Client: A tyrosine sits in the middle of the site I want to cover on a KTSC domain-containing protein from Tepidibacter, with a run of serines on one side and a second tyrosine on the other. My binder is an 82-residue minibinder.
Target sequence: MIRKNINSSSIFSLGYDSENKMLEIQFDSGEIYRHLNVPERVYEKMLDSEFVGYYINYNIRNNYPCVKVR
Starting binder sequence: SRERYYFLLRMSKEELRRLADEVEEEARRTGKGDERMVRDVRASLLALADGDRSKLPYWVKSEADLRELLDFIASFVERVLQ

This is the structural model for those sequences.
């Protein structure tokens, strides 16, 4: 899983597993959530977004089921 | 992370409304930010000025969500008005 640090008030890093189509969001709180069934094109578009937190809240949060892993 | 949005919290109602107008005007003039982002930022600044949380974006449910919204607004304002 490749991880990227994000300049956000709440998000510490992002990880993506292309084989399993899994997006992992690590928050500054220490909480970690995995969003399932996230196509690679959606992940790539998220990374190309100037405002990743905005993208996540409008395009990821309610469209891809997630589980809390930490 | 740094809380870059603290300047928004110190602004008066009148300053927030003026900021909403300035961001919209400058974004329109320069083409920075898409139309949806401009609309969302303007609406959010006006909702904050009015103290009306019911007019904030639908995904803003918690205080953590509100902080994320404020961070986005601050970043967007800096991008547009720099």
């Amino acid at each position: 899983m490749i991880r990227k640090n994000i300049n956000s008030s709440s998000i510490f890093s992002l990880g993506y597993d292309s084989e399993n189509k899994m997006l992992e969001i690590q928050f500054d709180s220490g909480e970690i959530y995995r969003h399932l069934n996230v196509p690679e094109r959606v992940y790539e578009k998220m990374l190309d977004s100037e405002f990743v937190g905005y993208y996540i809240n409008y395009n990821i949060r309610n469209n891809y089921p997630c589980v809390k892993v930490r | 992370s740094r809380e870059r949005y603290y300047f928004l919290l110190r602004m008066s109602k009148e300053e927030l409304r003026r900021l909403a107008d300035e961001v919209e005007e400058e974004a329109r003039r320069t083409g920075k930010g898409d139309e949806r982002m401009v609309r969302d930022v303007r609406a959010s600044l006006l909702a904050l000025a009015d103290g009306d949380r019911s007019k904030l974006p639908y995904w803003v449910k918690s205080e953590a969500d509100l902080r994320e919204l404020l961070d986005f607004i601050a970043s967007f304002v800096e991008r547009v008005l720099q």
How does the binder meet that tyrosine?

Consultant: It is the target's Y54, on a helix with G53, N57 and Y58. Binder M37 and F72 pack against Y54 and its neighbour F51, while binder D40 hydrogen-bonds to target Y54 and Y58. Binder W59 covers target N57 and Y58. Along the binder's last helix, E68 hydrogen-bonds to target S10, D71 packs against S9, and D65 and R79 form salt bridges with R61 and E50. All of this is computed: the structures are predicted, and binding is judged from them, not measured.

Client: Could E68I/R79K cost the binder some of its grip on the target?

Consultant: No, the predicted grip stays about as before, so the template is unchanged. I68 gives up the hydrogen bond to target S10 and packs on F27 and G53 instead; the new hydrophobic contact may offset the lost polar one. K79 keeps its positive charge and its salt bridge with target E50.

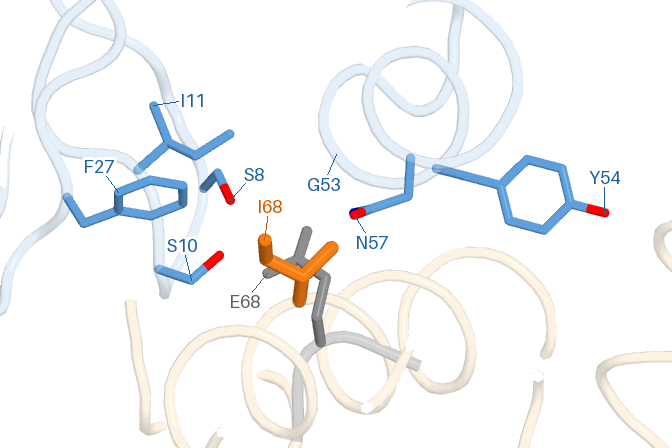
E68I in close-up, with the old side chain in gray, the new one in orange and target residues including S10, F27 and G53 in blue. Throughout, dashed lines are the polar contacts of just the one model drawn; the discussion ignores those that don't recur across predictions.

Client: What's the effect of R36K/D71E on binding to the target?

Consultant: Neutral, by prediction; the template stays. R36 only grazes target Y54 and Y58, whereas K36 hydrogen-bonds to Y54. E71 packs on target S9 as D71 does. Both changes preserve charge, which probably explains why so little shifts.

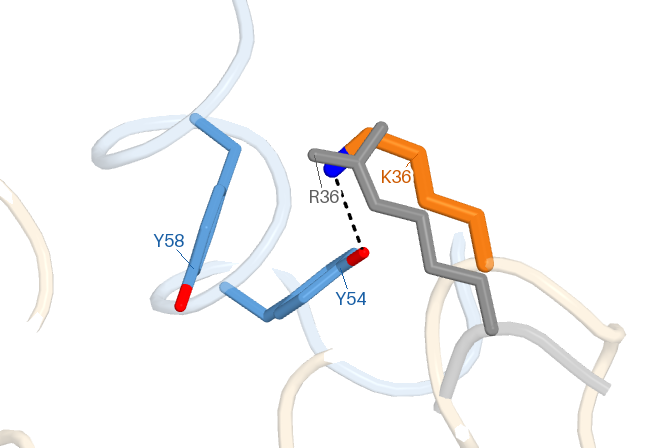
R36K beside target Y54 and Y58.

Client: Predict the outcome of R67Y/E68A/D71L on complex formation with the target.

Consultant: Complex formation is predicted to be disfavoured, and the template stays. In the template, E68 hydrogen-bonds to target S10, D71 packs on S9, and R67 lies at the edge of S9. The mutant has no reliable predicted placement, so its new contacts can't be read. Three polar side chains give way to less polar ones beside a serine-rich loop, a likely mismatch, though the changes can't be judged separately.

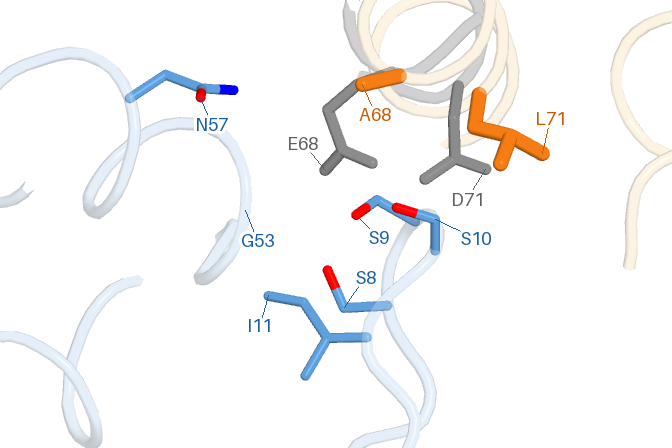
E68A and D71L near target S8, S9 and S10.

Client: Describe how the M37A/D40Q/Y58N variant binds the target compared with the template.

Consultant: It is predicted to bind more weakly, so the template stays. M37 packs on target F51 and Y54, D40 hydrogen-bonds to target Y54 and Y58, and binder Y58 makes only slight contact with the target. The mutant's pose is uncertain. Alanine offers less hydrophobic surface than methionine, and glutamine lacks aspartate's charge; either could contribute.

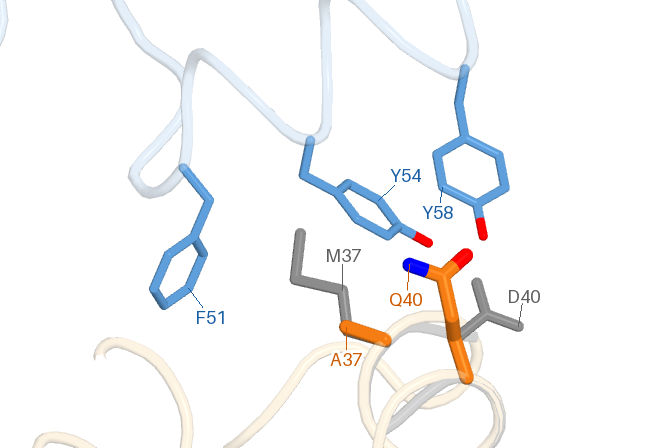
M37A and D40Q laid onto the earlier design's pose, near target F51, Y54 and Y58.

Client: Would one anticipate the S75G/R79K variant to bind the target less well than the template?

Consultant: No; better binding is predicted, and both changes enter the template. S75 packs on target F51, while G75 scarcely meets it. K79 keeps the salt bridge with target E50 and also packs on F51. Perhaps the smaller glycine leaves room for that lysine. R79K made no clear difference alongside E68I, which hints that glycine matters, but nothing here isolates it.

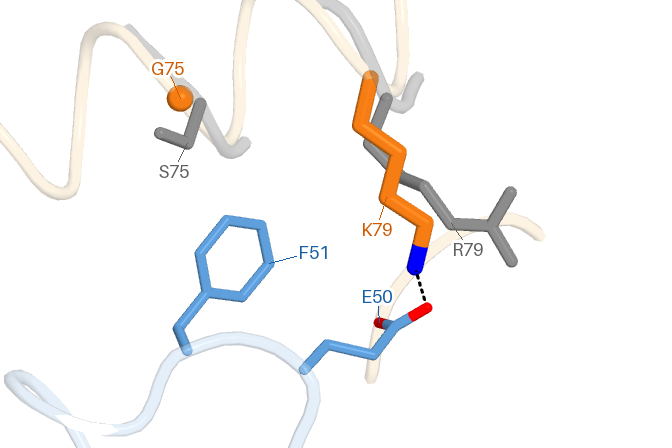
S75G and R79K beside target E50 and F51.

Client: Could Y58T/F72L cost the binder some of its grip on the target?

Consultant: Yes, the grip is predicted to loosen greatly, and the template stays. Binder Y58 now packs on target Y58, and F72 on target F51 and Y54. The mutant has no trustworthy pose. It removes two aromatic rings that face aromatic target residues, a plausible joint cause.

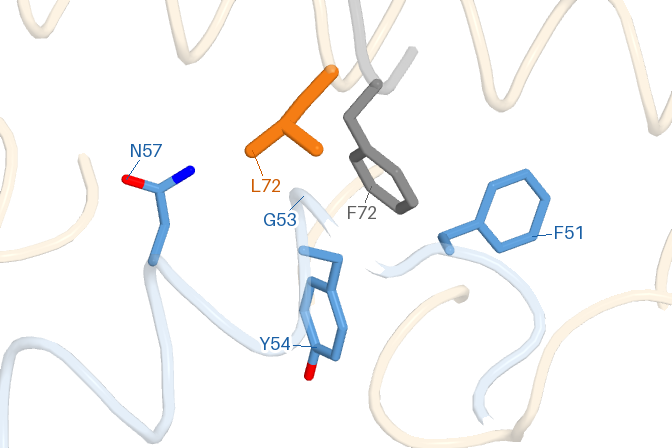
F72L near target F51, G53, Y54 and N57.

Client: What's the effect of Y58W/E68Y/K79R on binding to the target?

Consultant: Negative, and strongly so in the prediction; the template stays. Binder Y58 packs on target Y58, E68 hydrogen-bonds to S10, and K79 pairs with E50. W58 is still aromatic and R79 still positive, so lost character at those positions is not an obvious cause. Y68 is bulkier and uncharged, but with no dependable pose the contacts don't settle the matter.

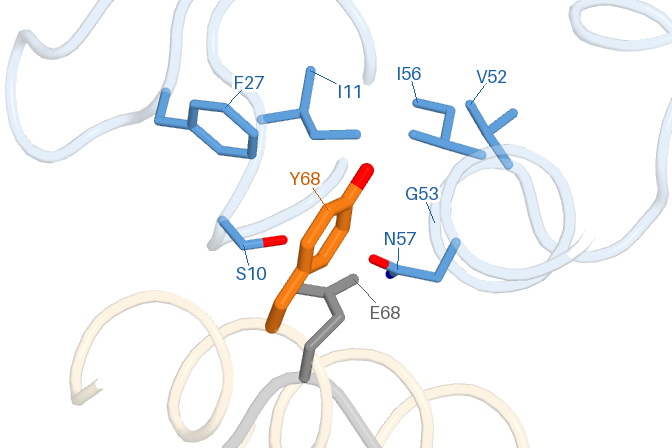
E68Y near target S10, F27, G53 and N57.

Client: Predict the outcome of R36K/D71H on complex formation with the target.

Consultant: Complex formation is predicted to be strongly favoured, and both changes join the template. D71 hydrogen-bonds to target S9 and packs on it; H71 hydrogen-bonds to N7 and packs on S8 and S9. K36 gains a hydrogen bond to Y54. Elsewhere, R2 forms a salt bridge with target D28, the backbone of W59 hydrogen-bonds to R61, and E68 hydrogen-bonds to S8. Histidine's larger polar ring may suit this loop, since R36K with D71E brought no such gain, though in an earlier template.

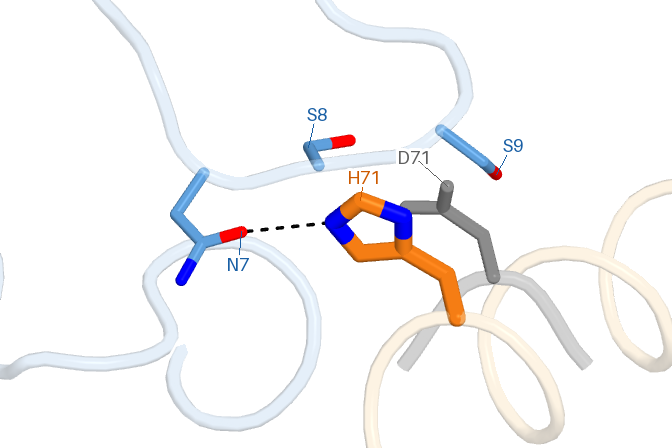
D71H beside target N7, S8 and S9.

Client: Describe how the W59Y/H71A variant binds the target compared with the template.

Consultant: It is predicted to bind far more weakly, and the template stays. W59 packs on target N57 and Y58, while H71 hydrogen-bonds to N7 and packs on S8 and S9. The mutant's pose is unreliable. Tyrosine has a smaller aromatic surface than tryptophan, and alanine's side chain can't hydrogen-bond, so both changes may hurt.

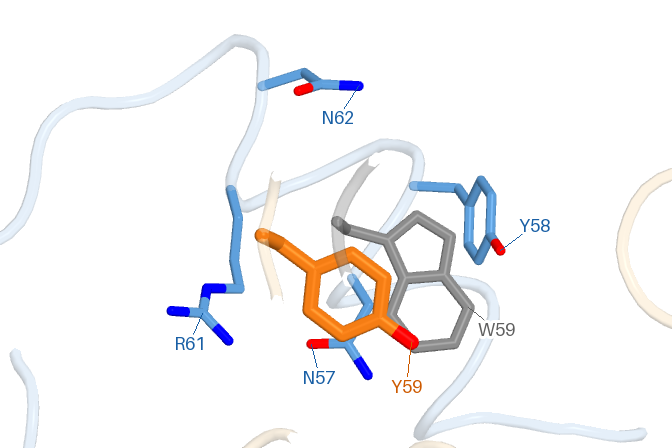
W59Y near target N57, Y58, R61 and N62.

Client: Would one anticipate the M37F/P57T variant to bind the target less well than the template?

Consultant: Yes, much weaker binding is predicted, and the template stays. M37 packs on target F51 and Y54; P57 only brushes target Y58. Phenylalanine is hydrophobic too, so lost polarity matching isn't the answer. Its stiffer ring may fit less well than flexible methionine, but no confident pose shows this.

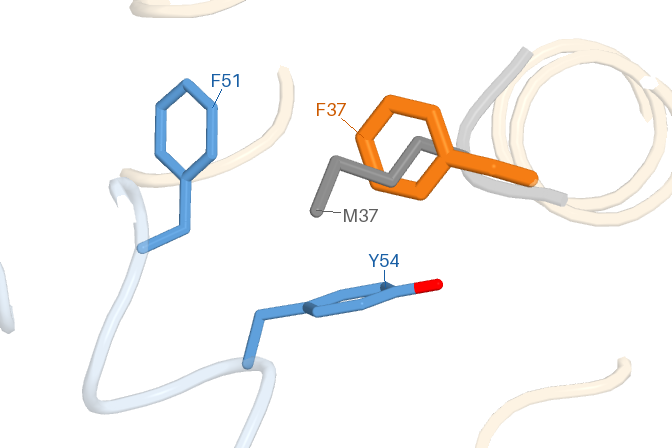
M37F laid onto the earlier design's pose, near target F51 and Y54.

Client: Could M37P/Y58G cost the binder some of its grip on the target?

Consultant: Yes, the predicted grip loosens greatly, and the template stays. P37 still packs on target Y54 but loses F51, G58 has no lasting contact with the target, and K36 loses its hydrogen bond to Y54. Proline tends to disturb helices, and glycine has no side chain to replace the tyrosine ring; the two effects can't be separated.

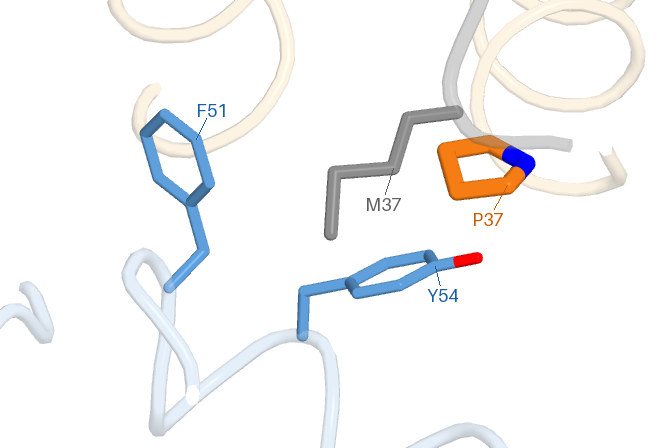
M37P beside target F51 and Y54.

Client: What's the effect of D40G/Y58F on binding to the target?

Consultant: Negative, by a wide margin in the prediction; the template stays. D40 hydrogen-bonds to target Y54 and packs on Y54 and Y58, and binder Y58 packs on target Y58. F58 keeps an aromatic ring, whereas G40 removes a charged side chain entirely. That makes D40G a reasonable suspect, not a proven one, as the pose is unclear.

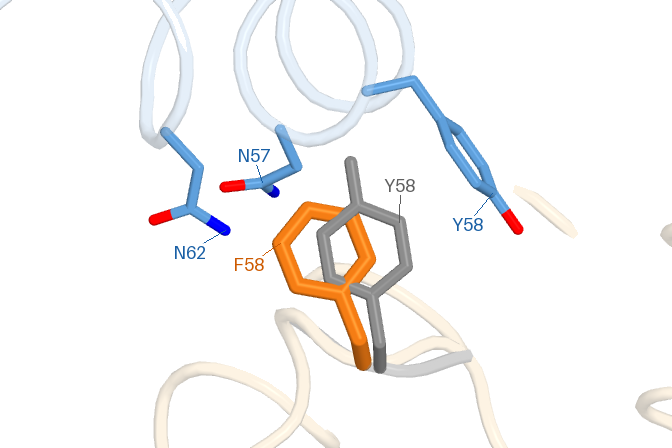
Y58F laid onto the earlier design's pose, near target N57, Y58 and N62.

Client: Predict the outcome of E35P/H71D/G75A on complex formation with the target.

Consultant: Complex formation is predicted to be strongly disfavoured, so the template stays. D71 hydrogen-bonds to target S9 but loses H71's contacts with N7 and S8. A75 packs on F51, yet R2 loses its salt bridge with D28, binder Y58 its packing on target Y58, and W59 its backbone hydrogen bond to R61. E35 doesn't touch the target, but proline there may disturb the helix.

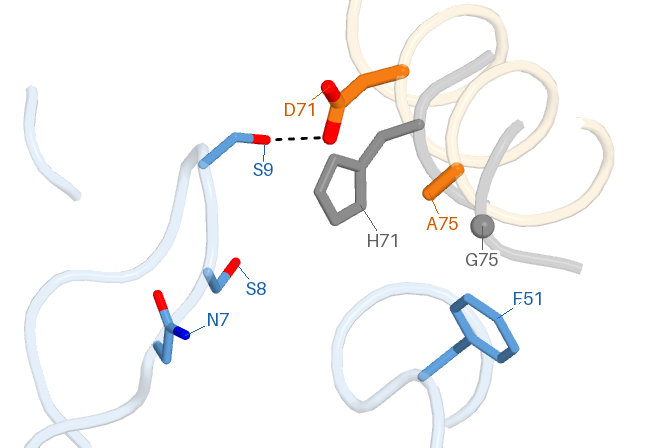
H71D and G75A near target N7, S8, S9 and F51.

Client: Describe how the F7Y/I73V/E78R variant binds the target compared with the template.

Consultant: It is predicted to bind more tightly, and all three changes are carried forward. None of these positions touches the target, before or after. Elsewhere, K36 trades its hydrogen bond to target Y54 for packing on Y58, W59 adds packing on Y54, and M37 drops F51. These mixed shifts don't explain the gain.

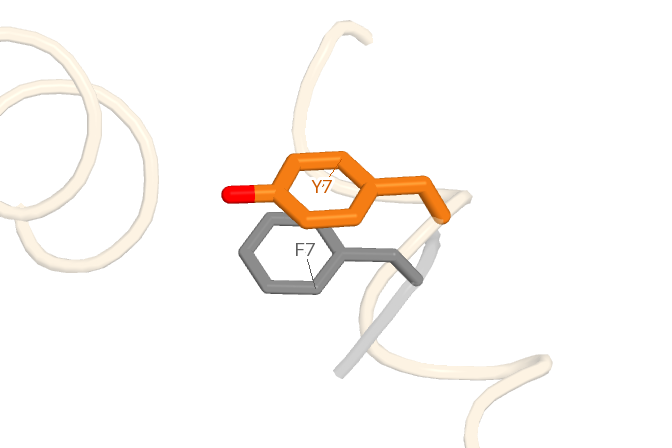
F7Y, with no target residue close enough to be drawn.

Client: Would one anticipate the R2Y/F72W variant to bind the target less well than the template?

Consultant: Yes, far weaker binding is predicted, and the template stays. R2 forms a salt bridge with target D28, packs on S9, and uses its side chain to hydrogen-bond to the backbone of S8 and I11. Y2 makes no lasting contact. W72 still packs on F51 and Y54, and adds Y58, while D40 loses its hydrogen bond to Y58. Losing the positive charge opposite D28 is a likely contributor.

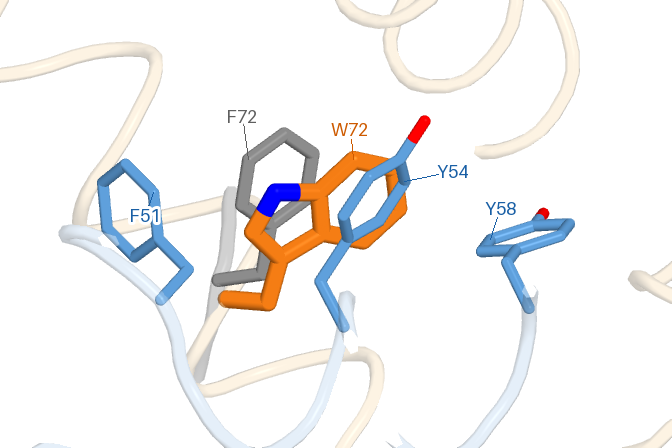
F72W beside target F51, Y54 and Y58.

Client: Could F72Y/G75P cost the binder some of its grip on the target?

Consultant: Yes, the grip is predicted to loosen greatly, and the template stays. Y72 keeps the packing on target F51 and Y54 and adds hydrogen bonds to the backbone of N7 and G53. P75 packs on F51. However, D40 loses its contacts with target Y58, and R2 its hydrogen bond to the backbone of S8. Proline within a helix is a likely strain, and extra contacts don't compensate.

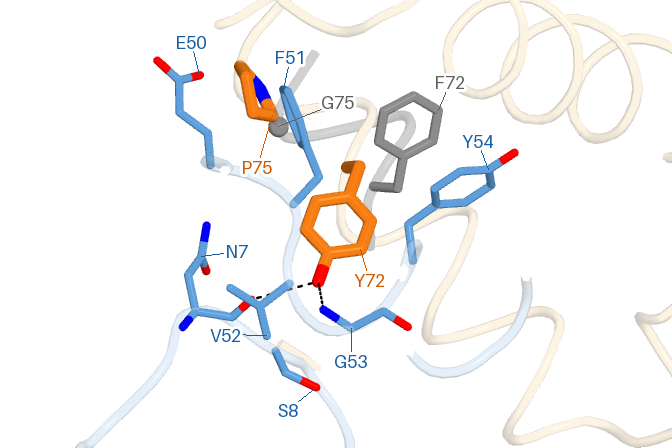
F72Y and G75P near target N7, F51, G53 and Y54.

Client: What's the effect of R2A/P57D on binding to the target?

Consultant: Negative, and heavily so in the prediction; the template stays. R2 has the same contacts with target D28, S8, S9 and I11 as before, and P57 packs on target Y58. Alanine can't supply the charge that pairs with D28, which fits the R2Y result. P57D may also contribute, and the pose is not reliable.

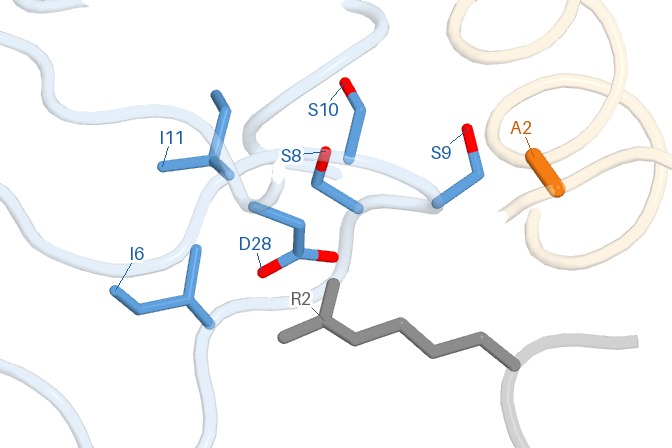
R2A laid onto the earlier design's pose, near target S8, S9, I11 and D28.

Client: Predict the outcome of E68Y/K79E on complex formation with the target.

Consultant: Complex formation is predicted to be strongly disfavoured, and the template stays. E68 hydrogen-bonds to target S8 and S9 and packs on S8 and G53; K79 pairs with E50. E79 would set negative charge against negative charge, a likely problem. Y68 may add to it, but no confident pose separates the two.

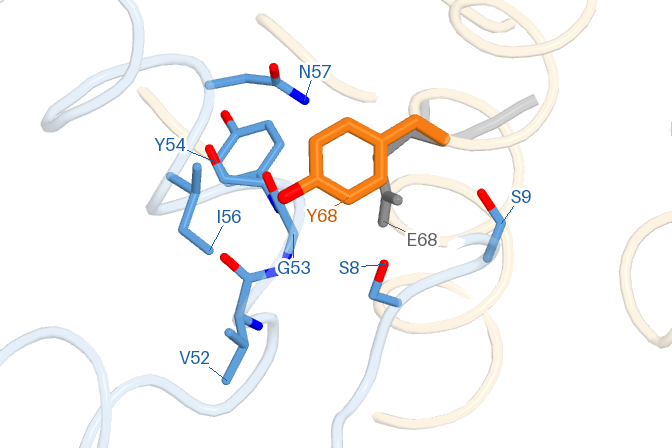
E68Y laid onto the earlier design's pose, near target S8, S9, G53 and N57.

Client: Which design is best overall, then?

Consultant: The template as it stands after F7Y/I73V/E78R, which also carries S75G/R79K and R36K/D71H. It is predicted to bind far better than the starting design.
Final binder sequence: SRERYYYLLRMSKEELRRLADEVEEEARRTGKGDEKMVRDVRASLLALADGDRSKLPYWVKSEADLRELLHFVAGFVRKVLQ

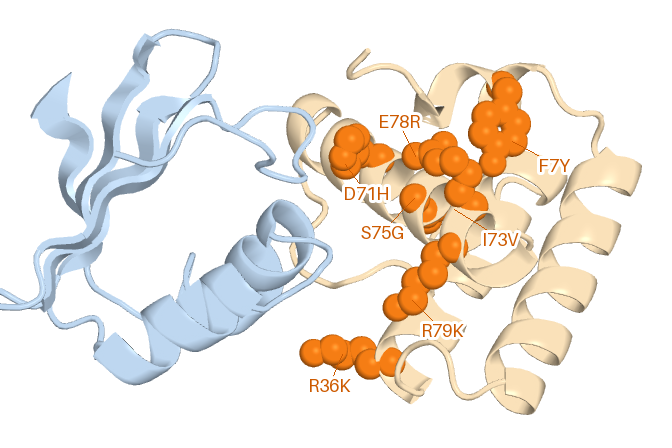
The whole final complex, with the target in pale blue, the binder in pale orange and the side chains that differ from the start as orange spheres.

Client: What does this target want from a binder?

Consultant: The predictions favor three kinds of contact. Around target F51, Y54 and Y58, they favor M37, F72, W59 and binder Y58, with D40 adding hydrogen bonds. Every replacement tried at these five positions sits in a weaker mutant, even those that keep a ring, though always alongside other changes.

Along the serine loop, they favor polar side chains that fit: H71 for target N7, S8 and S9, and E68 for S8 and S9. Position 68 is less strict than it looks, since isoleucine was tolerated in the starting design, while alanine and tyrosine appear only in weaker mutants.

At the edges, they favor charge pairing: R2 with target D28, D65 with R61, and K79 with E50. Arginine also pairs with E50 in the starting design, but a negative residue there is best avoided.

Keep position 75 small; glycine came with a gain, alanine and proline with losses. Avoid proline in the binding helices. Finally, don't judge by contacts alone: some weaker mutants gained contacts, and one improvement came from positions that never touch the target.